The target is an ASCH domain-containing protein.

Target sequence: MKTHELKIKPQYFWDVICDIKTFEARKNDRNFEVGDIITLREFENGKFTGKSINVEIVYILNDEEYCKEGYVVLGFKLRLDLGGAL

Starting minibinder sequence: SKERKLMLRRLREMLKIFKKIALLAKKLPPHLQKFVRDIGPNVFYANFYSNDMEAVVEMLRKVIKKTEDPKIREKFKEILKEAKKEAKKQKQ

A model of the two together, with the target as the first chain:
Amino acid sequence: MKTHELKIKPQYFWDVICDIKTFEARKNDRNFEVGDIITLREFENGKFTGKSINVEIVYILNDEEYCKEGYVVLGFKLRLDLGGAL
Amino acid sequence: SKERKLMLRRLREMLKIFKKIALLAKKLPPHLQKFVRDIGPNVFYANFYSNDMEAVVEMLRKVIKKTEDPKIREKFKEILKEAKKEAKKQKQ
């Protein structure tokens, strides 16, 4: 199990913490695996806002028919039990 | 621990209300959508550590005051009633 840190814009951050947005399209540059934790850090105007949320990868769509080359779609679930202890 | 499990259960109930707020807010004018997403995470984190549904109630009051469409405002008032009911339950 690995932990990755990724930036996320405020509009998407809100939808993730509300459990509406359960996926992210990302460059496949981190060796993402199912079971890995992503810490999504809210980032706006060149700065981190100080807010973050933890999610667990539960699905990876890595299919050239549906994904831009070099990209994957990460499906995830909230890990509220991991809190905001950053 | 038992305290941690109770905290997580209360957070999940709050998220049900937040999801309703977020979905309804998508029908608001863009400047009010921004208002909601700017203050929502602060309210979420206030509840994450303090377990205070009153912050959600106050957020809803502010959103209702700013909502001009009476149909949407009434739907927010329905969510406010739900949030007040949950706030009362959590005080027990």

All structures and binding effects described here come from computed models of the complex, not from measurements.

## Step 1: R4K+Y45F+A46E+F48Y

What does R4K+Y45F+A46E+F48Y do to the starting design?

Result: Predicted binding is improved, and this variant becomes the running best. On binder helix 2, Tyr45 touched target Phe13 and hydrogen-bonded to the Ser52 backbone. Phe45 gives up that bond but nestles among the target's Phe13, Ile17, Lys51, Ser52, Ile53, Gly84 and Leu86, suggesting that this largely nonpolar site suits a ring without a hydroxyl.

In the following binder loop, Tyr48 keeps the contact with target Gly83 and adds a hydrogen bond to the Leu80 backbone. Binder Lys4 meets target Asp81 as arginine did, and binder Glu46 only grazes the target. The aromatic changes are the likeliest contributors, though neither is tested alone.

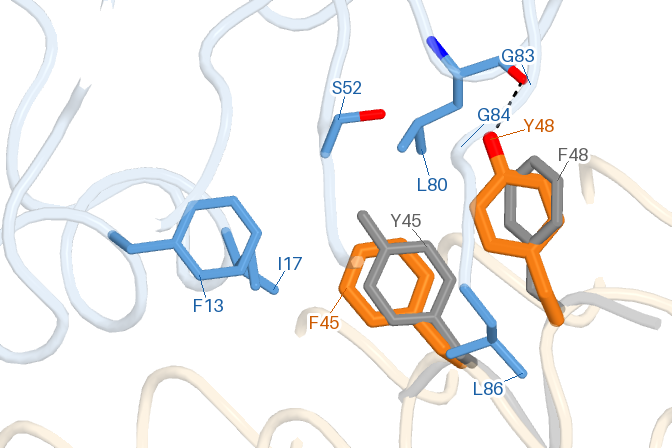
Y45F and F48Y near target Phe13, Ile17, Ser52 and Leu80, with old side chains gray, new ones orange and target residues blue. The close-ups each come from a single predicted structure, whose polar contacts are dashed; only those that persist from model to model count as bonds in the text.

## Step 2: K4E+F18L

How does the running best respond to K4E+F18L, both on helix 1?

Result: The variant is expected to be a stronger binder, and both changes are carried forward. Binder position 4 loses its hold on target Asp81, while Leu18 rests against target Trp14 as phenylalanine did. Elsewhere, binder Lys19 gains a hydrogen bond to the target's Asp19 backbone, and binder Lys26 reaches target Ile20. The helix may settle more favorably, but either change could be responsible.

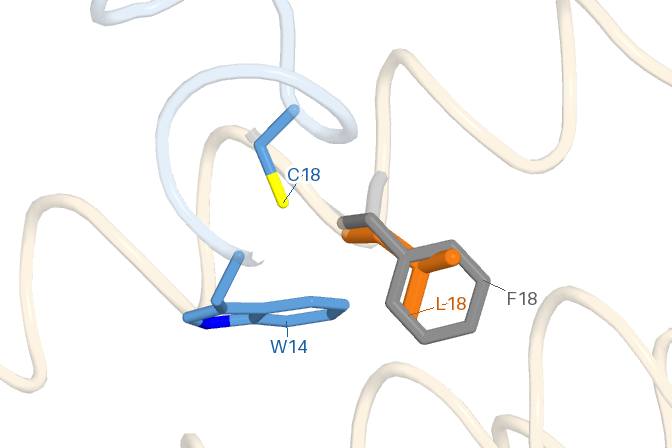
F18L beside target Trp14 and Cys18.

## Step 3: L18I+P41I

What happens with two isoleucines, L18I+P41I?

Result: Predicted binding is essentially unchanged, so the running best stays. Binder Ile18 keeps the contact with target Trp14. On helix 2, Ile41 meets target Trp14 and Lys51 as proline did, trading Ile17 for Phe13, while binder Asn42 loses its hydrogen bond to target Lys51. The nonpolar replacements appear roughly equivalent to the originals.

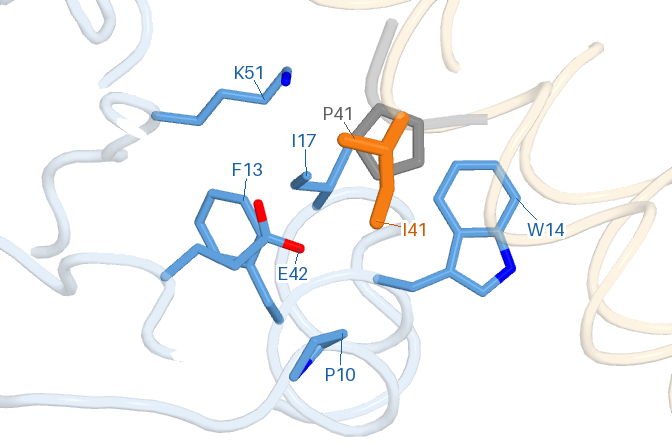
P41I among target Phe13, Trp14, Ile17 and Lys51.

## Step 4: K26R+Y48F

How does K26R+Y48F compare with the running best?

Result: Predicted affinity is lower, and the pair is dropped. On binder helix 1, Arg26 preserves the salt bridge to target Asp15 but no longer touches Ile20. Binder Phe48 still lies against target Gly83, yet has no hydroxyl to offer the Leu80 backbone. Either loss could account for the outcome.

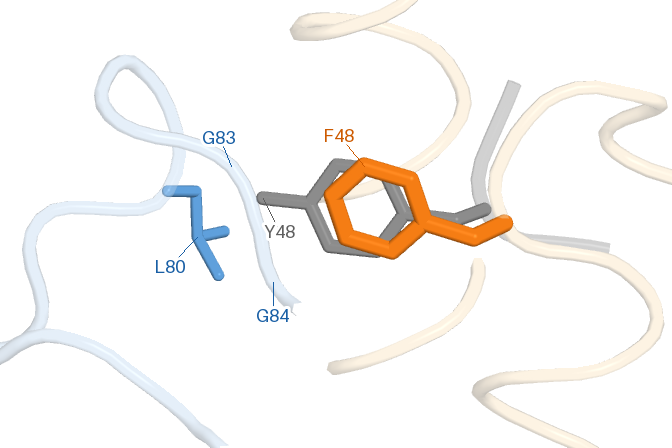
Y48F next to target Leu80, Gly83 and Gly84.

## Step 5: F44A+T67V

What is the effect of F44A+T67V?

Result: The pair is predicted to be very damaging and is not kept. On binder helix 2, Phe44 pressed against target Ile17 and Ile53, whereas alanine scarcely reaches Ile17. Binder loop position 67 has no lasting target contact in either form. Removing a large ring from a hydrophobic patch is the likelier cause, although an effect of Val67 on the binder's fold cannot be excluded.

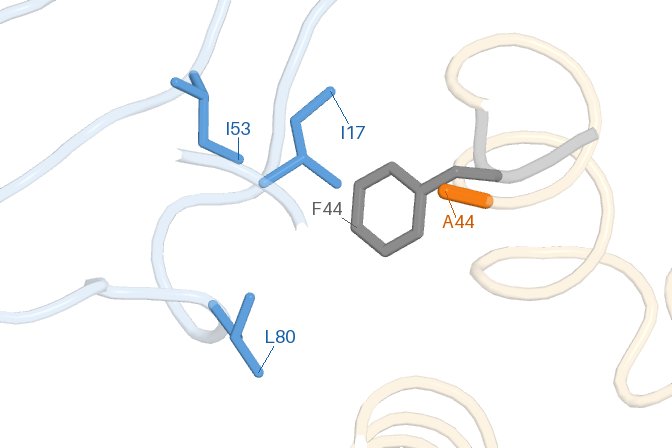
F44A facing target Ile17, Ile53 and Leu80.

## Step 6: K19F+Y48F

Where does K19F+Y48F take the design?

Result: Predicted binding is greatly reduced, and the running best stands. Binder Phe19 lies against target Asp19 and Ile20 but lacks lysine's hydrogen bond to the Asp19 backbone. Binder Phe48 again forfeits the bond to target Leu80. Together these losses suggest that the target's backbone prefers polar partners at the edges of the hydrophobic patch.

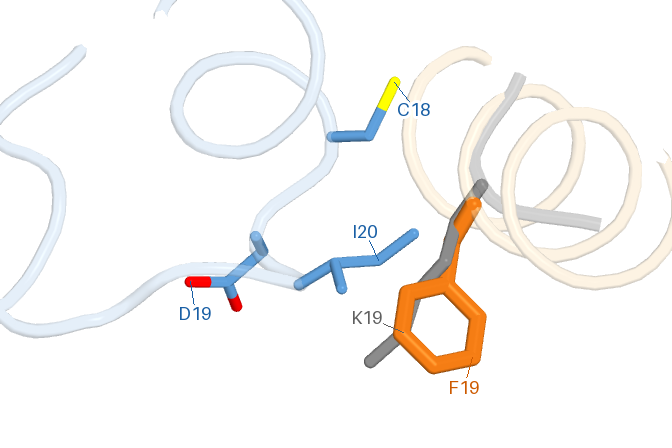
K19F alongside target Cys18, Asp19 and Ile20.

## Step 7: L15H+L23H+K26L+E46K

What follows from L15H+L23H+K26L+E46K?

Result: This variant is expected to be a weaker binder and is set aside. On helix 1, His15 and His23 keep the leucines' contacts and add hydrogen bonds to the target backbone at Ile17 and Cys18, respectively. Binder Leu26 loses the salt bridge to target Asp15, and binder Lys46 makes no lasting contact. Binder Lys19 swaps its backbone bond for a salt bridge with target Asp19. The new bonds may not repay the lost ones and the cost of shielding histidines from water.

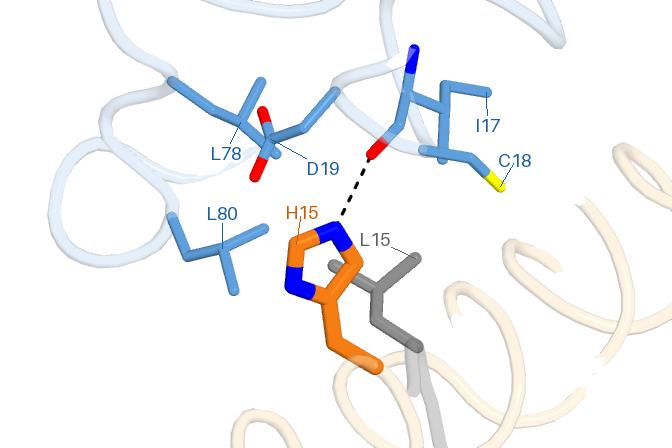
L15H near target Ile17, Leu78 and Leu80.

## Step 8: R37T+M59I

How does R37T+M59I fare?

Result: Predicted affinity is lower, so neither change is retained. On binder helix 2, Arg37 stretched across target Gln11 and Trp14, but the shorter threonine reaches only Trp14. On helix 3, Ile59 loses methionine's faint contact with the same target tryptophan. Reduced coverage of the target helix is a plausible reason, as is threonine's poorer fit to a helical backbone.

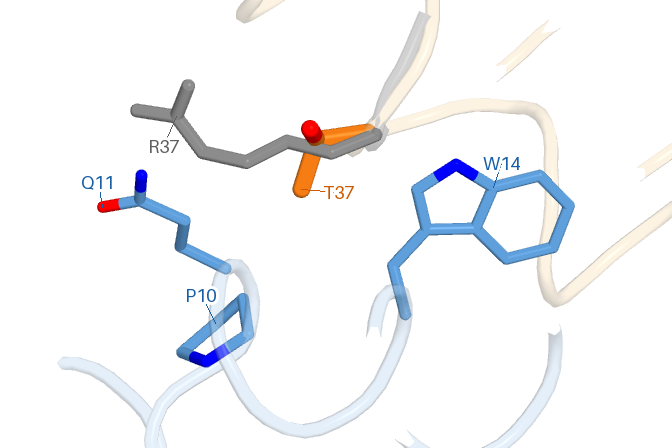
R37T beside target Pro10, Gln11 and Trp14.

## Step 9: L8R+G40Y

What does L8R+G40Y do?

Result: Predicted binding is sharply reduced, and the pair is discarded. On binder helix 1, Arg8 abandons leucine's contacts with target Leu80 and Asp81. On helix 2, Tyr40 puts a ring against target Trp14 and Cys18, where glycine hardly made contact. Binder Leu11, Leu15 and Leu18 also lose target Leu80, Ile17 and Trp14, respectively. The new charge, the added bulk or both may be prying helix 1 away.

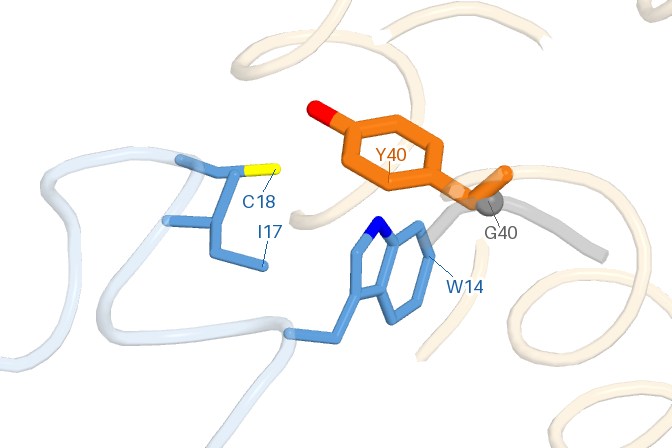
G40Y against target Trp14, Ile17 and Cys18.

## Step 10: R12I+R37L+N42Q+Y48L

What comes of R12I+R37L+N42Q+Y48L?

Result: A much weaker binder is expected, and the running best remains. Binder Leu48 touches target Gly83 but cannot reproduce tyrosine's bond to Leu80. Binder Gln42 loses the hydrogen bond to target Lys51, and binder Leu8 comes away from target Leu80 and Asp81. The binder's Leu37 retains arginine's partners, and its position 12 was marginal already, so the cost may lie mainly around target Leu80.

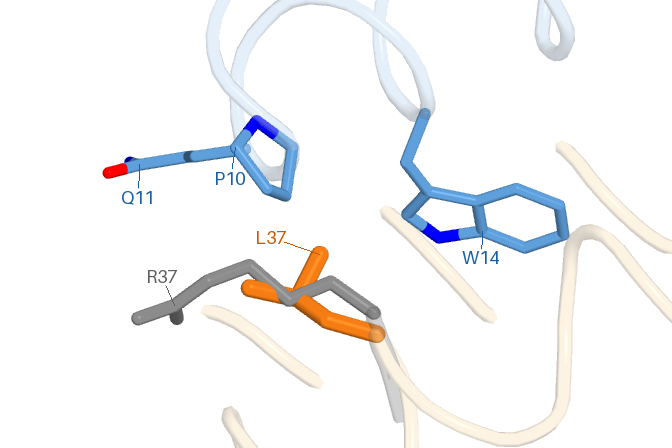
R37L near target Pro10, Gln11 and Trp14.

## Step 11: P41K+N51G

How does the design respond to P41K+N51G?

Result: Predicted affinity is higher, and this becomes the running best. Binder Pro41 touched target Trp14, Ile17 and Lys51. Lys41 instead lies along the target's Phe13 and Trp14 and forms a salt bridge with its Glu42. Lysine seems well suited here, offering a nonpolar stem to the rings and a positive tip to the acid.

Binder Tyr48 also gains packing against target Leu80, while binder Asn42 loses its bond to target Lys51. Binder loop position 51 has no lasting target contact before or after, though glycine could help indirectly.

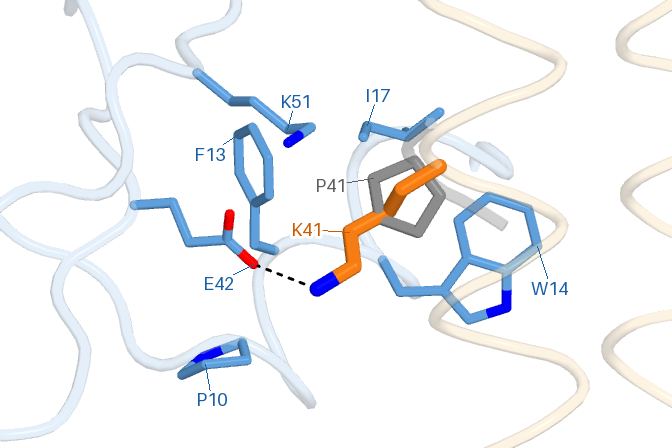
P41K among target Phe13, Trp14, Glu42 and Lys51.

## Step 12: R12I+R37W+K41N+F44W

What happens with R12I+R37W+K41N+F44W?

Result: The set is predicted to be highly damaging and is dropped. Binder Trp37 adds target Pro10 to its contacts, and binder Trp44 adds target Leu80, but the binder's Leu15 and Tyr48 stop packing against that leucine. Binder Asn41 replaces the salt bridge to target Glu42 with a hydrogen bond, while binder Ile12 sits off the interface. Crowding by the larger rings and the lost charge pair may both contribute.

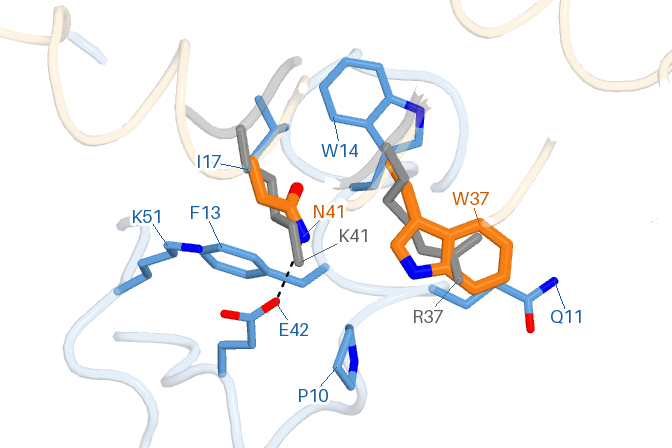
K41N and R37W with target Pro10, Gln11, Trp14 and Glu42.

## Step 13: A22Y+G40V

What if two small residues grow, through A22Y+G40V?

Result: Predicted affinity is far lower, and neither change is kept. On binder helix 1, Tyr22 retains alanine's contacts with target Trp14 and Cys18, reaches Ile20 and hydrogen-bonds to Asp15. Binder Val40 meets target Trp14 more fully than glycine did. However, binder Leu15 loses target Leu80, and binder Lys19 loses its bond to target Asp19 and its contact with Ile20. Extra bulk here appears to displace useful interactions nearby.

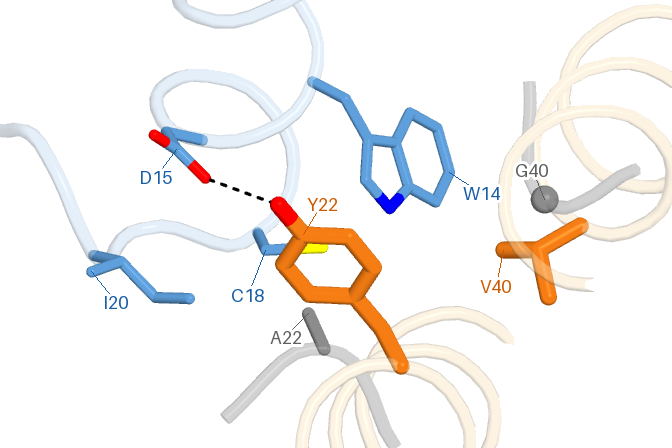
A22Y and G40V around target Trp14, Asp15, Cys18 and Ile20.

## Step 14: E4D+R37A+N42E+F45P

How does E4D+R37A+N42E+F45P compare?

Result: Predicted binding is greatly reduced, leaving the running best in place. The broad contacts of binder Phe45 shrink to a proline brushing target Lys51 and Leu86, and proline may also distort helix 2. Binder Ala37 loses target Gln11, while the binder's Asp4 and Glu42 have no lasting partners on the target. The vacated aromatic site is the most obvious suspect, though it is not isolated.

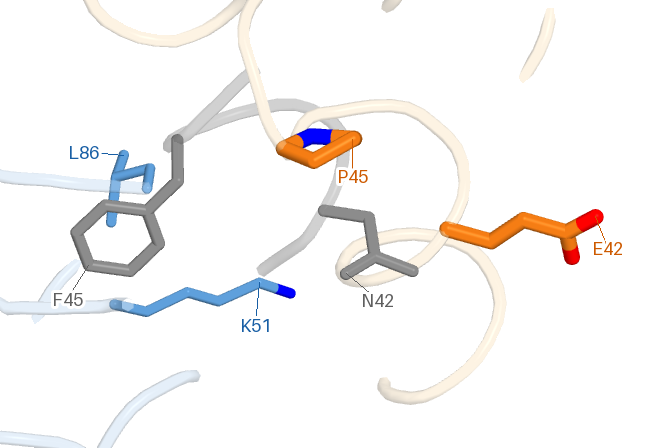
F45P and N42E near target Lys51 and Leu86, with the old binder laid onto the new pose.

## Step 15: R12I+K26L+K41G+F44Y

What is the effect of R12I+K26L+K41G+F44Y?

Result: The variant is expected to be a weaker binder and is not adopted. Removing the two binder lysines eliminates the salt bridges to target Asp15 and Glu42. Binder Tyr44 gains target Phe13 and a bond to the Ser52 backbone, but its neighbor Phe45 loses target Phe13 and Ile17. Binder position 12 remains marginal. The new hydrogen bond apparently cannot offset the losses.

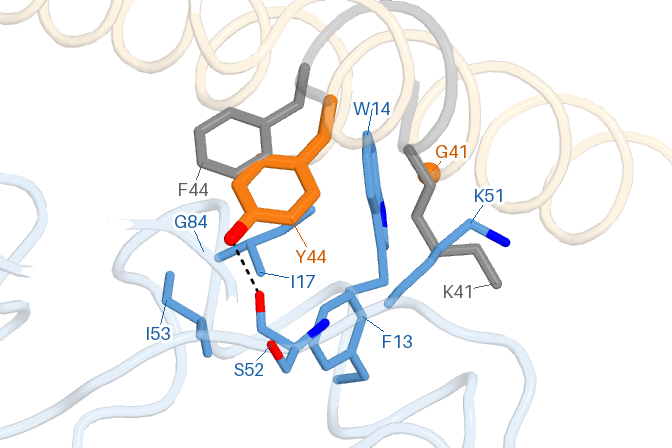
F44Y and K41G beside target Phe13, Trp14, Ile17 and Ser52.

## Step 16: E4D+L8F

What does E4D+L8F do at the start of helix 1?

Result: The pair is predicted to be tolerated, with no clear gain, so the running best stays. Binder Phe8 covers target Leu80 and Asp81 just as leucine did, and neither acid at binder position 4 engages the target. Position 8 seems to accept either an aliphatic or an aromatic nonpolar side chain.

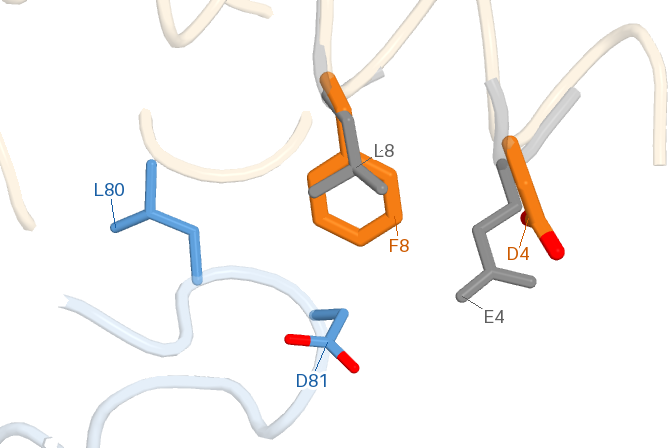
L8F and E4D near target Leu80 and Asp81.

## Step 17: L15N+A22L+N42D+F45Y

Where does L15N+A22L+N42D+F45Y lead?

Result: Predicted affinity is much lower, and the set is rejected. The binder shifts on the target, and its Tyr45 loses target Phe13, Ser52, Gly84 and Ala85 while picking up Trp14. Binder Asn15 bonds to the backbone of target Ile17 instead of packing against it, binder Leu22 adds target Ile20, and binder Asp42 is disengaged. The salt bridge to target Asp15 passes from binder Lys26 to Arg37. With so much rearranged, no single change can be blamed.

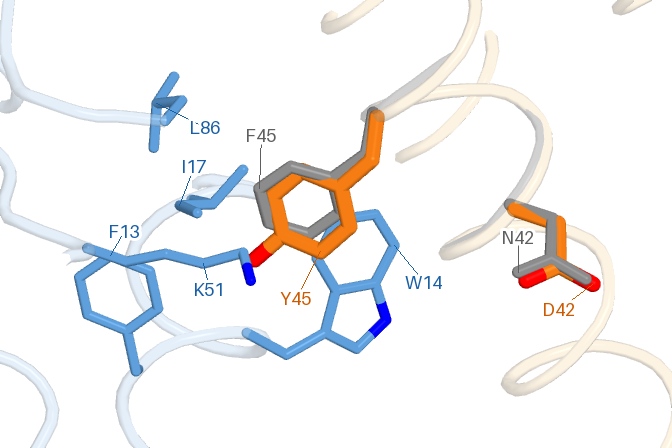
F45Y and N42D with target Phe13, Trp14, Ile17 and Lys51, the old binder overlaid on the new pose.

## Step 18: A22V+V36L

How does A22V+V36L fare?

Result: Predicted binding is reduced, and the pair is left behind. Binder Val22 keeps target Trp14 but trades Cys18 for Ile20. On helix 2, Leu36 loses valine's slight contact with target Trp14. The binder's Lys26, Phe45 and Tyr48 also lose packing against target Ile20, Gly84 and Leu80, respectively. Even modest growth at position 22 may disturb the fit, although Leu36 could share responsibility.

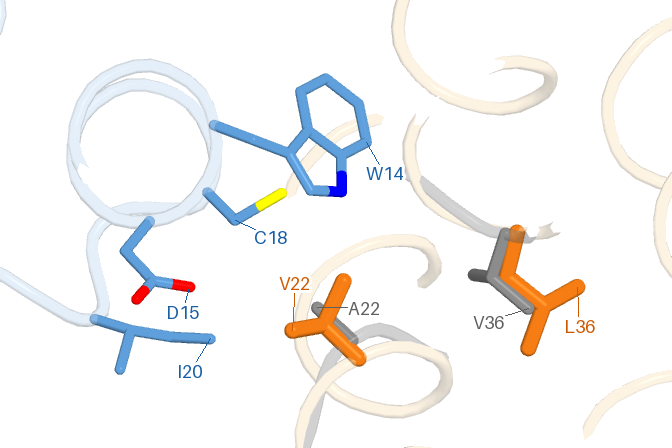
A22V and V36L near target Trp14, Cys18 and Ile20.

## Step 19: L18W+R37L

What follows from L18W+R37L?

Result: This is expected to be a far weaker binder, and the running best stands. Binder Trp18 still meets target Trp14, and binder Leu37 still meets target Gln11 and Trp14, so their own contacts do not explain the drop. Nearby, binder Leu15 moves from target Ile17 and Leu80 to Cys18, Asp19 and Leu78, and binder Lys19 loses its backbone hydrogen bond. The bulky tryptophan may be nudging helix 1 out of place.

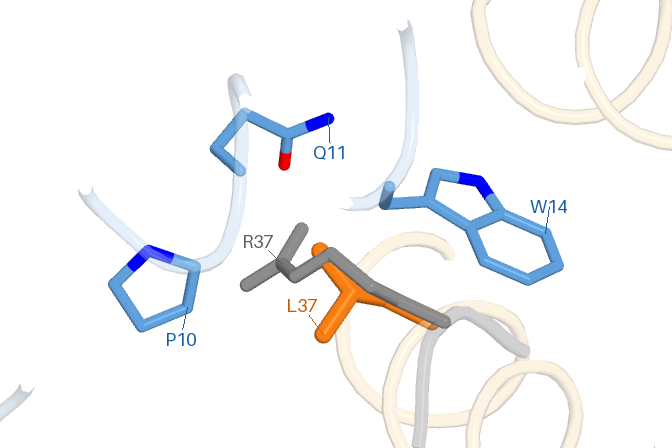
R37L alongside target Pro10, Gln11 and Trp14.

## The overall best

The design from step 11 ranks highest and is expected to be a much stronger binder than the start, with a confidently predicted interface. Relative to the start, it carries R4E+F18L+P41K+Y45F+A46E+F48Y+N51G.

Final sequence: SKEEKLMLRRLREMLKILKKIALLAKKLPPHLQKFVRDIGKNVFFENYYSGDMEAVVEMLRKVIKKTEDPKIREKFKEILKEAKKEAKKQKQ

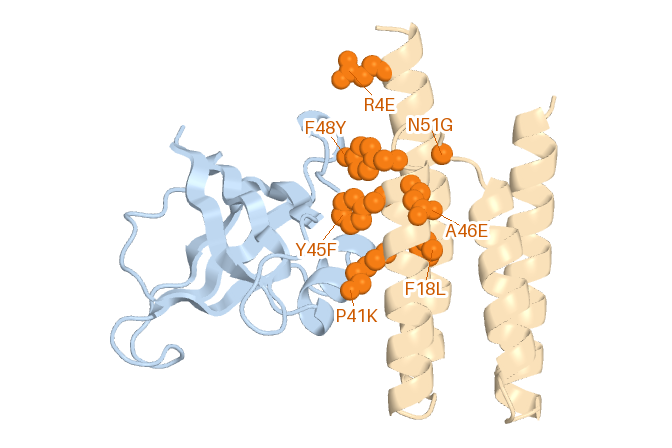
The whole final complex, with the target pale blue, the binder pale orange and the side chains that differ from the start as orange spheres.

## What does this target want from a binder?

The predictions favor a hydrophobic center, although the changes came in groups and each positional preference is an inference. Phenylalanines at binder positions 44 and 45 cover the target surface around Phe13, Ile17, Ile53 and Leu86. Leucines at binder positions 8, 11, 15, 18 and 23 line the target's Leu80, Ile17, Trp14 and Ile20, with phenylalanine also tolerated at position 8.

Around that center, the models favor specific polar partners. Binder Lys26 and Lys41 pair with target Asp15 and Glu42, while binder Lys19 and Tyr48 hydrogen-bond to the target backbone at Asp19 and Leu80. A long arginine at binder position 37 spans target Gln11 and Trp14.

Near target Trp14, the predictions favor keeping binder Ala22 and Gly40 small and position 18 moderate in size. They argue against removing the rings at binder positions 44 and 45, losing the Tyr48 hydroxyl or either salt bridge, and putting polar residues at positions 8 and 15. An added contact is generally not predicted to help when it displaces those already in place.